# Matching grease and charge on a cyclic nucleotide-binding domain

This site posed a problem of mixed chemistry. Leucine, valine and methionine side chains offered nonpolar surface to bury, but they lay among charged and polar groups, which cost energy to strip of water unless given a partner. The target was a cyclic nucleotide-binding domain-containing protein from a Myxococcales bacterium, and the binder was a 64-residue minibinder. All structures and binding effects described here were inferred by computation, not observed.

Target sequence: MSDEFDRVEALQTSPLFASSGSPRAKLLPMEVQYLADLANRRDLKAGDVLFSQGDPGDAMFVVVSGELEVILHQEDREETIATLTAPQFLGEMTLIDKQPRSATVRATTDCVLLALSYDNIYSFARAHRMGFTCLVINIAKTVSTRLRDMNAAVLEN

Starting binder sequence: LKLFLKIKKMKAADLKKLKKDKKLYKKVQKKFDKYVEALEDGDFDEYEEDFTEEELGVVMLSMY

The predicted pose of the binder on its target:
Amino acid sequence: MSDEFDRVEALQTSPLFASSGSPRAKLLPMEVQYLADLANRRDLKAGDVLFSQGDPGDAMFVVVSGELEVILHQEDREETIATLTAPQFLGEMTLIDKQPRSATVRATTDCVLLALSYDNIYSFARAHRMGFTCLVINIAKTVSTRLRDMNAAVLEN
Amino acid sequence: LKLFLKIKKMKAADLKKLKKDKKLYKKVQKKFDKYVEALEDGDFDEYEEDFTEEELGVVMLSMY
């Protein structure tokens, strides 16, 4: 099985679960296992759309392999505003604000992802409150990193 | 968490304006870093009301 992977290892590598510079944002092994057991594998071929701008959302995703692009549609134009590769995650905005998807996400290569349904994340939050707090902190830290990357791009121009 | 729950959708037209305001980006980055530090300390409510709608729009550019 040449495409087999360890779900726990894949999640632990993601910034969603990996603490950067803070032990307080590190999830316990049993908490990672809880979400790994509930995760669903999602395979995409190059060109496949994971979700479209305006769609209702019910899951977030961790990239296990491959590359995706984040596309903003305005009027008749498309603009790629980011690219995502393993071990990054996406789909967190709809989890947080319950609004329609803010952008289209499309695979540029063949991809493997792990889907974490929002219902399972909410069940996790009830069963492992401190683990959920760690997820929130790790989401916030990733947003901070993305803000820094965006600032660097702006300074280039 | 409550900061994220208050985020309102910003129109794509406002995105170009925000991308040109280097001072706003740096201000938001610093404020958001303090918010992350507060979350790590367990202080979830302190910074909820310090972000303006424009500042929250900048944060939303980093979320998908």

Initially, the binder's second helix lay along a helical stretch of the target around Ala140 to Asn151, while its last few residues reached target Met93 and Arg146. Each variant made two replacements in the best design so far and was compared with it.

## The helical face and the binder's tail

The K26I + V59S variant was classed, by prediction, as affinity-reducing. Binder Lys26 had only grazed target Asn151 and Leu155, and binder Val59 had grazed target Val143 and Leu147. The variant gave no reliable pose, and such faint contacts did not explain the decline.

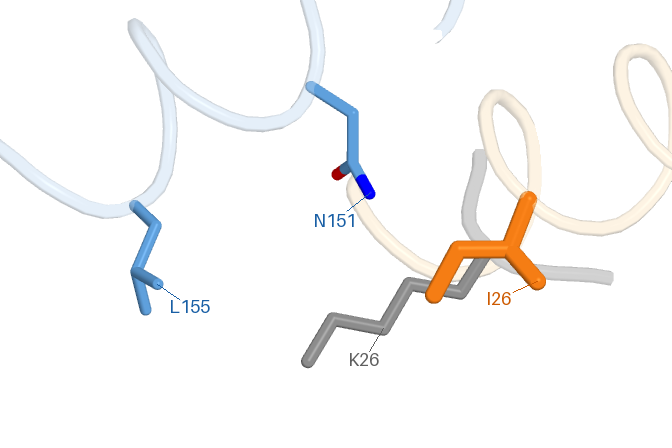
K26I is shown with target Asn151 and Leu155, with the old side chain gray, the new one orange and target residues blue, as in all the close-ups. Only one of the repeated predictions is pictured each time, with dashes for its possible hydrogen bonds; the text follows the consensus of the predictions, so the two can differ.

The predicted affinity of L15A + Q29R showed little departure from the best design so far. Binder Arg29 gave up the glutamine's hydrogen bond to target Asn151, but still packed on target Arg148 and added Leu147, which may have compensated. Binder Ala15, like the leucine, hardly met the target. Neither replacement was kept.

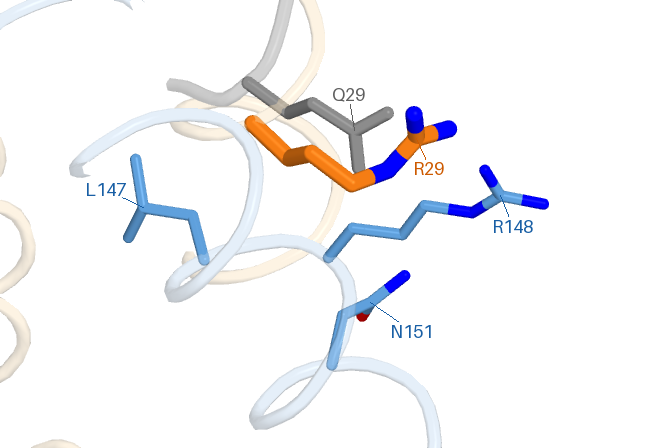
Q29R is shown with target Leu147, Arg148 and Asn151.

L5F + V59E was predicted to make binding much weaker. Binder Leu5 had no steady target contact, and no trustworthy pose emerged for the variant. Both polar substitutes for binder Val59 had now accompanied declines, suggesting a need for nonpolar character near target Val143 and Leu147, though neither was tested separately.

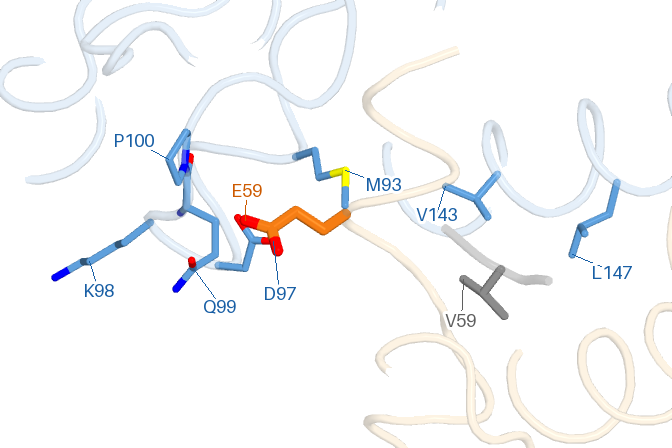
V59E, laid onto the earlier design's pose, is shown with target residues including Met93, Asp97, Val143 and Leu147.

The F32D + E40A variant was expected to bind far less tightly than the best design so far. Binder Phe32 had covered target Ala140, Val143, Ser144 and Leu147, while binder Glu40 had formed a salt bridge with target Lys141 and a hydrogen bond to Ser22. The new pose was uncertain, but aspartate would poorly suit that largely nonpolar patch, and alanine could supply neither polar interaction.

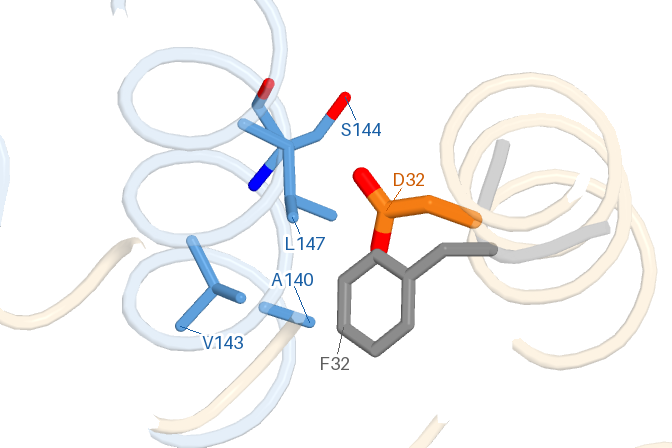
F32D, laid onto the earlier design's pose, is shown with target Ala140, Val143, Ser144 and Leu147.

For V28F + M63F, the computed classification was affinity-reducing. Binder Val28 had rested on target Leu147, and binder Met63 on target Met93 and Val143. Two rigid rings may have crowded spaces that suited a small valine and a flexible methionine, although the variant could not be placed reliably enough to tell.

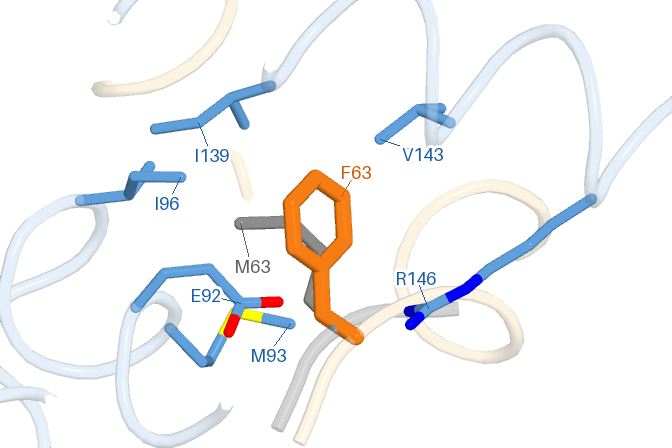
M63F is shown with target residues including Met93, Ile96, Val143 and Arg146.

With L5V + E40A, predicted affinity declined from the best design so far. The pose was again unresolved. Since binder Leu5 had lacked a steady contact, the likelier cause was removal of the binder carboxylate that paired with target Lys141, though an effect of position 5 on the binder's shape remained possible.

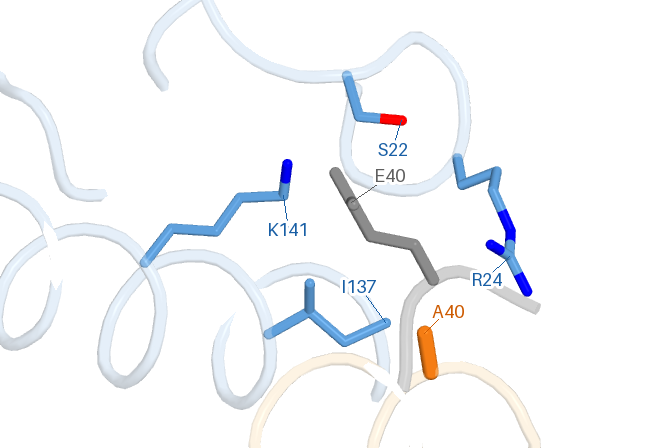
E40A is shown with target Ser22, Arg24, Ile137 and Lys141.

F32I + V36F made modelled binding much weaker. Binder Phe32 and Val36, one helical turn apart, had shared target Ala140, with the valine also against Lys141. No dependable pose resulted. Moving the ring along the helix preserved nonpolar character, so the decline suggested that the placement of bulk mattered too.

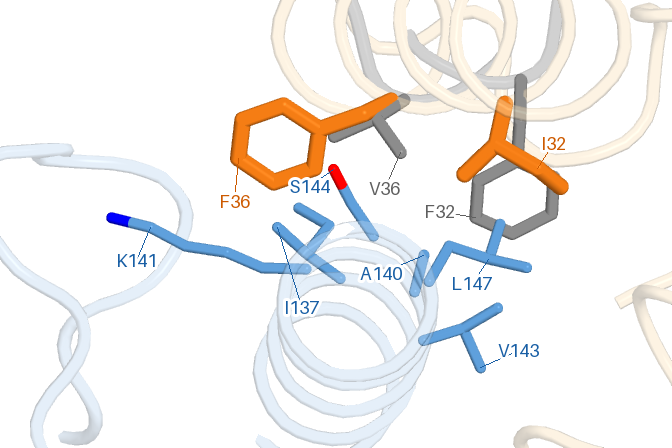
F32I + V36F is shown with target residues including Ala140, Lys141, Val143 and Leu147.

The K9R + M63R variant was predicted to hold the target far less tightly. Binder Lys9 had only brushed target Pro100, whereas binder Met63 had packed on target Met93 and Val143. A positive charge in that greasy spot, near target Arg146, was a plausible cause, but there was no reliable pose to confirm it. The starting design remained the best so far.

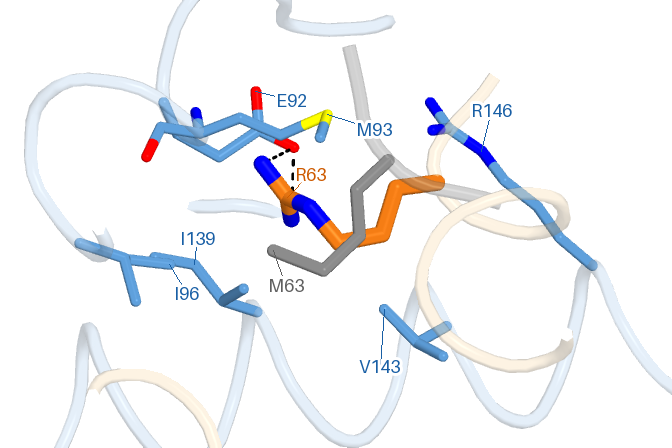
M63R is shown with target residues including Met93, Ile96, Val143 and Arg146.

## Around target Met93 and the neighbouring loop

L1M + M60Q was classed as affinity-enhancing in the model. Binder Met1 lost the leucine's contact with target Phe132, and binder Gln60 packed on target Met93 as the methionine had. The gains lay elsewhere: binder Phe4 reached target Ile139, and binder Lys9 formed a salt bridge with target Asp97 and a hydrogen bond to the Pro100 backbone. The binder's opening loop had apparently settled differently, though neither replacement could be credited individually. Both were carried forward.

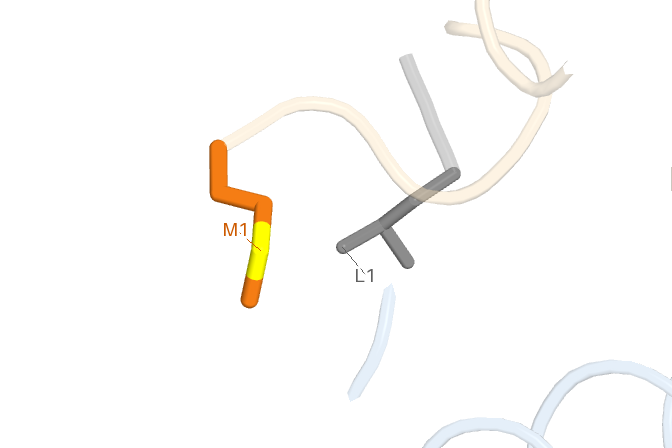
L1M is shown with the old binder laid onto the new pose and no target residue close enough to draw.

Predicted affinity for K22V + Q60I fell far below the best design so far. Binder Val22 kept the lysine's packing on target Val154 and Leu155, and binder Ile60 stayed on target Met93. However, binder Lys9 lost its hold on target Met93, Asp97 and Pro100, hinting that the cost arose away from the replaced side chains.

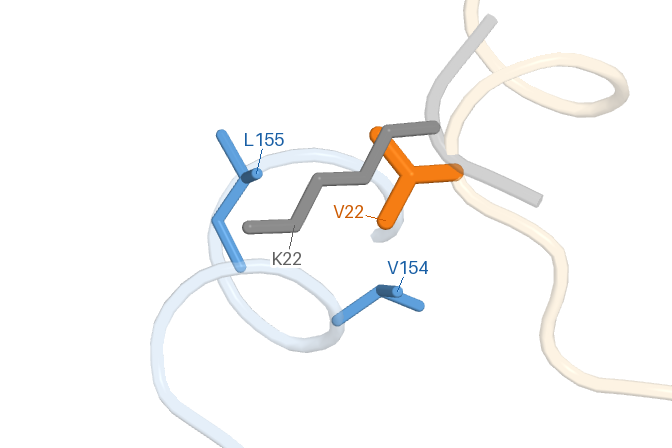
K22V is shown with target Val154 and Leu155.

L3I + Q60W was computed to weaken binding. Binder Trp60 reached beyond target Met93 to Leu72 and Ser102, but binder Ile3 lost the leucine's packing on target Phe132 and Val136. Binder Lys9 also lost the same contacts as in the previous variant. The larger ring's added coverage seemingly failed to repay these losses.

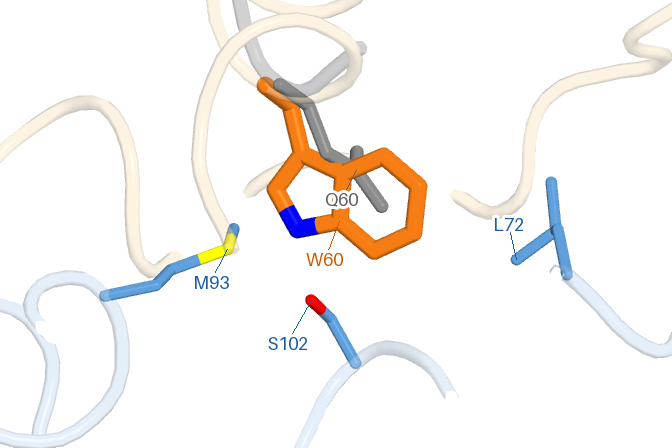
Q60W is shown with target Leu72, Met93 and Ser102.

The K9I + K19R variant was expected to bind about as tightly as the best design so far. Binder Ile9 packed on target Met93 and Gln99 but could not make the lysine's polar bonds. Binder Arg19 preserved a salt bridge to target Glu79 and added packing on Ile81, while the backbone of binder Ile7 bonded to target Asp97. The salt bridge from position 9 thus appeared dispensable when other contacts formed. This variant was not adopted.

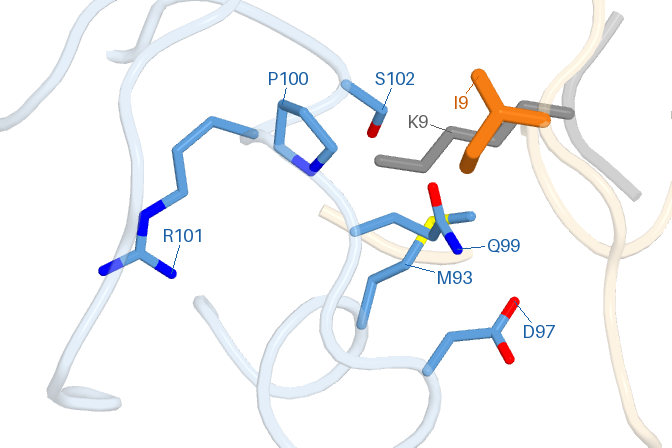
K9I is shown with target residues including Met93, Asp97, Gln99 and Pro100.

The model classed F44I + Q60L as affinity-reducing. Binder Ile44 lost the ring's contact with target Thr133. Binder Leu60 still met target Met93, but binder Lys9 lost Met93 and its bridge to Asp97. That bridge had been absent with methionine, isoleucine, tryptophan and leucine at position 60, suggesting that polar glutamine better supported the neighbouring loop.

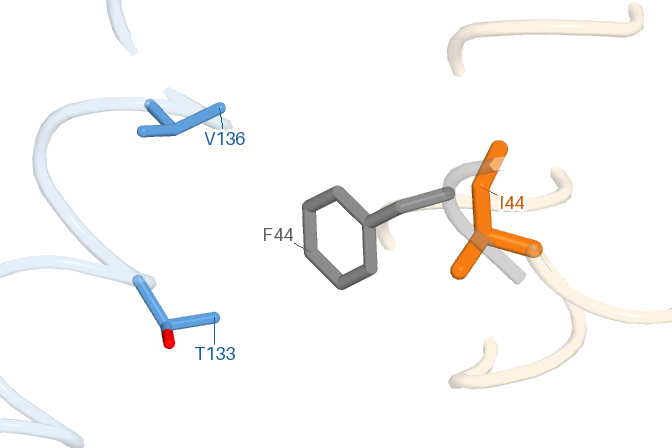
F44I is shown with target Thr133 and Val136.

## The rims and centre of the interface

L39M + E40R brought a large decline in predicted affinity. Binder Met39 packed on target Val136 and Ala140, where leucine had made only glancing contact. Binder Arg40 lay on target Ile137, but the salt bridge to Lys141 was gone, as was the one from binder Lys9 to target Asp97. Together with the two E40A variants, this pointed to a preference for negative charge opposite target Lys141.

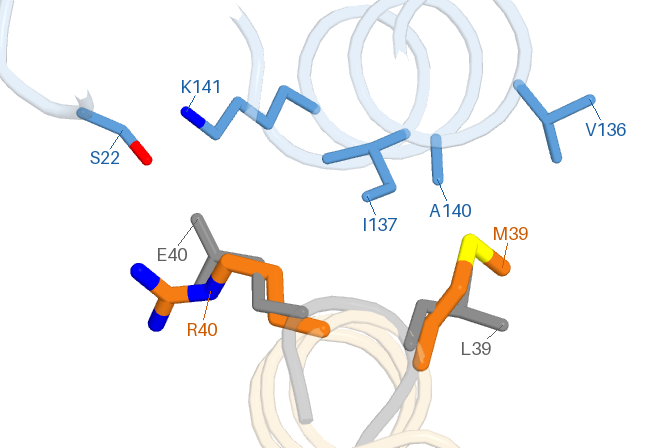
L39M + E40R is shown with target Ser22, Val136, Ile137, Ala140 and Lys141.

K16A + Y25L was predicted to make binding stronger. Binder Ala16 removed a positive charge that had sat near target Arg77, probably easing repulsion. Binder Leu25 kept the tyrosine's packing on target Met150 and added Val154, while the backbones of binder residues 25 and 26 gained hydrogen bonds to target Asn151. The smaller side chain may have let the helix sit closer. Either replacement could have contributed, and both were kept.

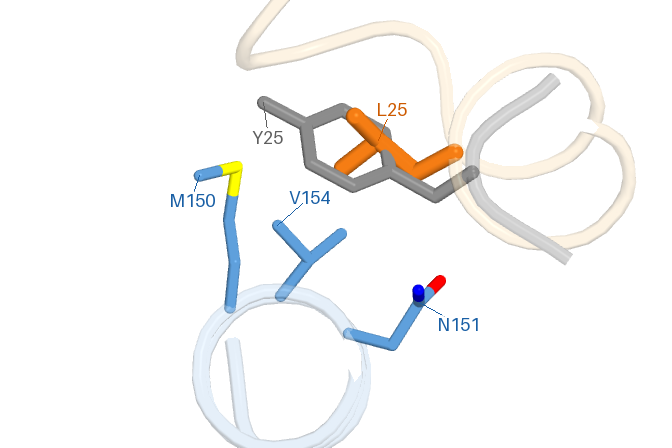
Y25L is shown with target Met150, Asn151 and Val154.

The K9R + D41E variant was expected to bind more tightly than the best design so far. Binder Arg9 retained the bonds to target Asp97 and Pro100 and added one to the Gln99 backbone, as suited a guanidinium group with several hydrogen-bond donors. Binder Glu41, like the aspartate, only skimmed target Arg24, and binder Tyr64 regained a backbone bond to target Glu92. Both replacements were carried forward. The result also cast suspicion on M63R for the earlier K9R + M63R decline, although the surrounding sequence had since changed.

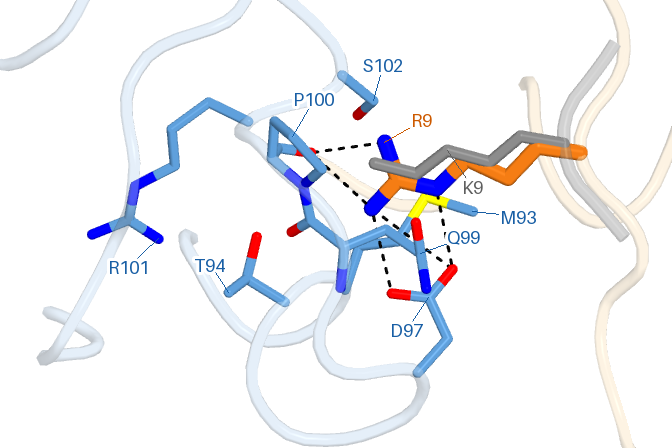
K9R is shown with target residues including Met93, Asp97, Gln99 and Pro100.

L5T + L15F was classed by prediction as strongly affinity-reducing. Binder Phe15 packed on target Leu72, which leucine had only grazed, but binder Thr5 lost a light touch on target Ile96. Binder Leu3 came off target Phe132 and Val136, and binder Arg9 lost its bond to target Gln99. All three replacements of Leu5 had accompanied declines, so it may have helped shape the opening loop.

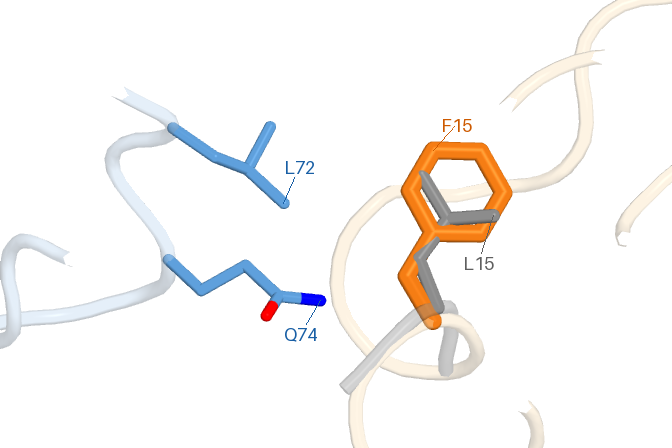
L15F is shown with target Leu72 and Gln74.

For A12V + F32Q, computed affinity declined from the best design so far. Binder Val12 kept target Leu72 but lost Gln74. Binder Gln32 still packed on target Val143, Ser144 and Leu147 and hydrogen-bonded to the Ala140 backbone. As with aspartate and isoleucine, the likely shortcoming was that it could not match the ring's broad nonpolar face.

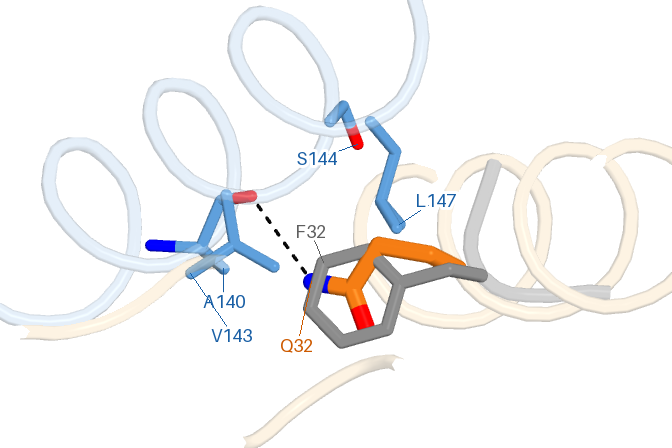
F32Q is shown with target Ala140, Val143, Ser144 and Leu147.

## What this target wants

The best design overall carried L1M + K9R + K16A + Y25L + D41E + M60Q. It was predicted to bind far better than the start, and its interface was modelled with confidence.

Final binder sequence: MKLFLKIKRMKAADLAKLKKDKKLLKKVQKKFDKYVEALEEGDFDEYEEDFTEEELGVVQLSMY

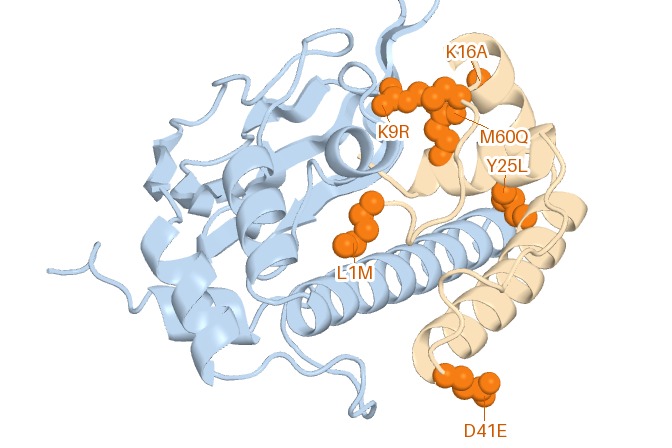
The whole final complex is shown with the target pale blue, the binder pale orange and side chains that differ from the start as orange spheres.

The predictions favored a fitted nonpolar centre: an aromatic ring at binder position 32 over target Ala140, Val143 and Leu147, small valines at 28 and 36, and flexible methionine at 63 against target Met93. Binder Leu3, Phe4 and Phe44 covered the target patch around Phe132 to Ile139, while binder Leu25 suited target Met150 and Val154. Binder Tyr64, never varied, packed on the target's strands and bonded to its Gly91 and Glu92 backbone.

Around that centre, the predictions favored complementary charge: binder Glu40 opposite target Lys141, Asp33 opposite target Arg148, Arg9 at target Asp97 and the adjoining backbone, and a basic residue at 19 opposite target Glu79. They also favored glutamine at binder position 60 and no positive charge at 16.

They disfavored variants that put charge at binder positions 32 or 63, added rings at 28, 36 or 63, removed the acid at 40, made 59 polar, returned 60 to a nonpolar residue, or replaced Leu5. Because every replacement came with a partner, these preferences remained inferences, and extra local packing often came with lost contacts elsewhere.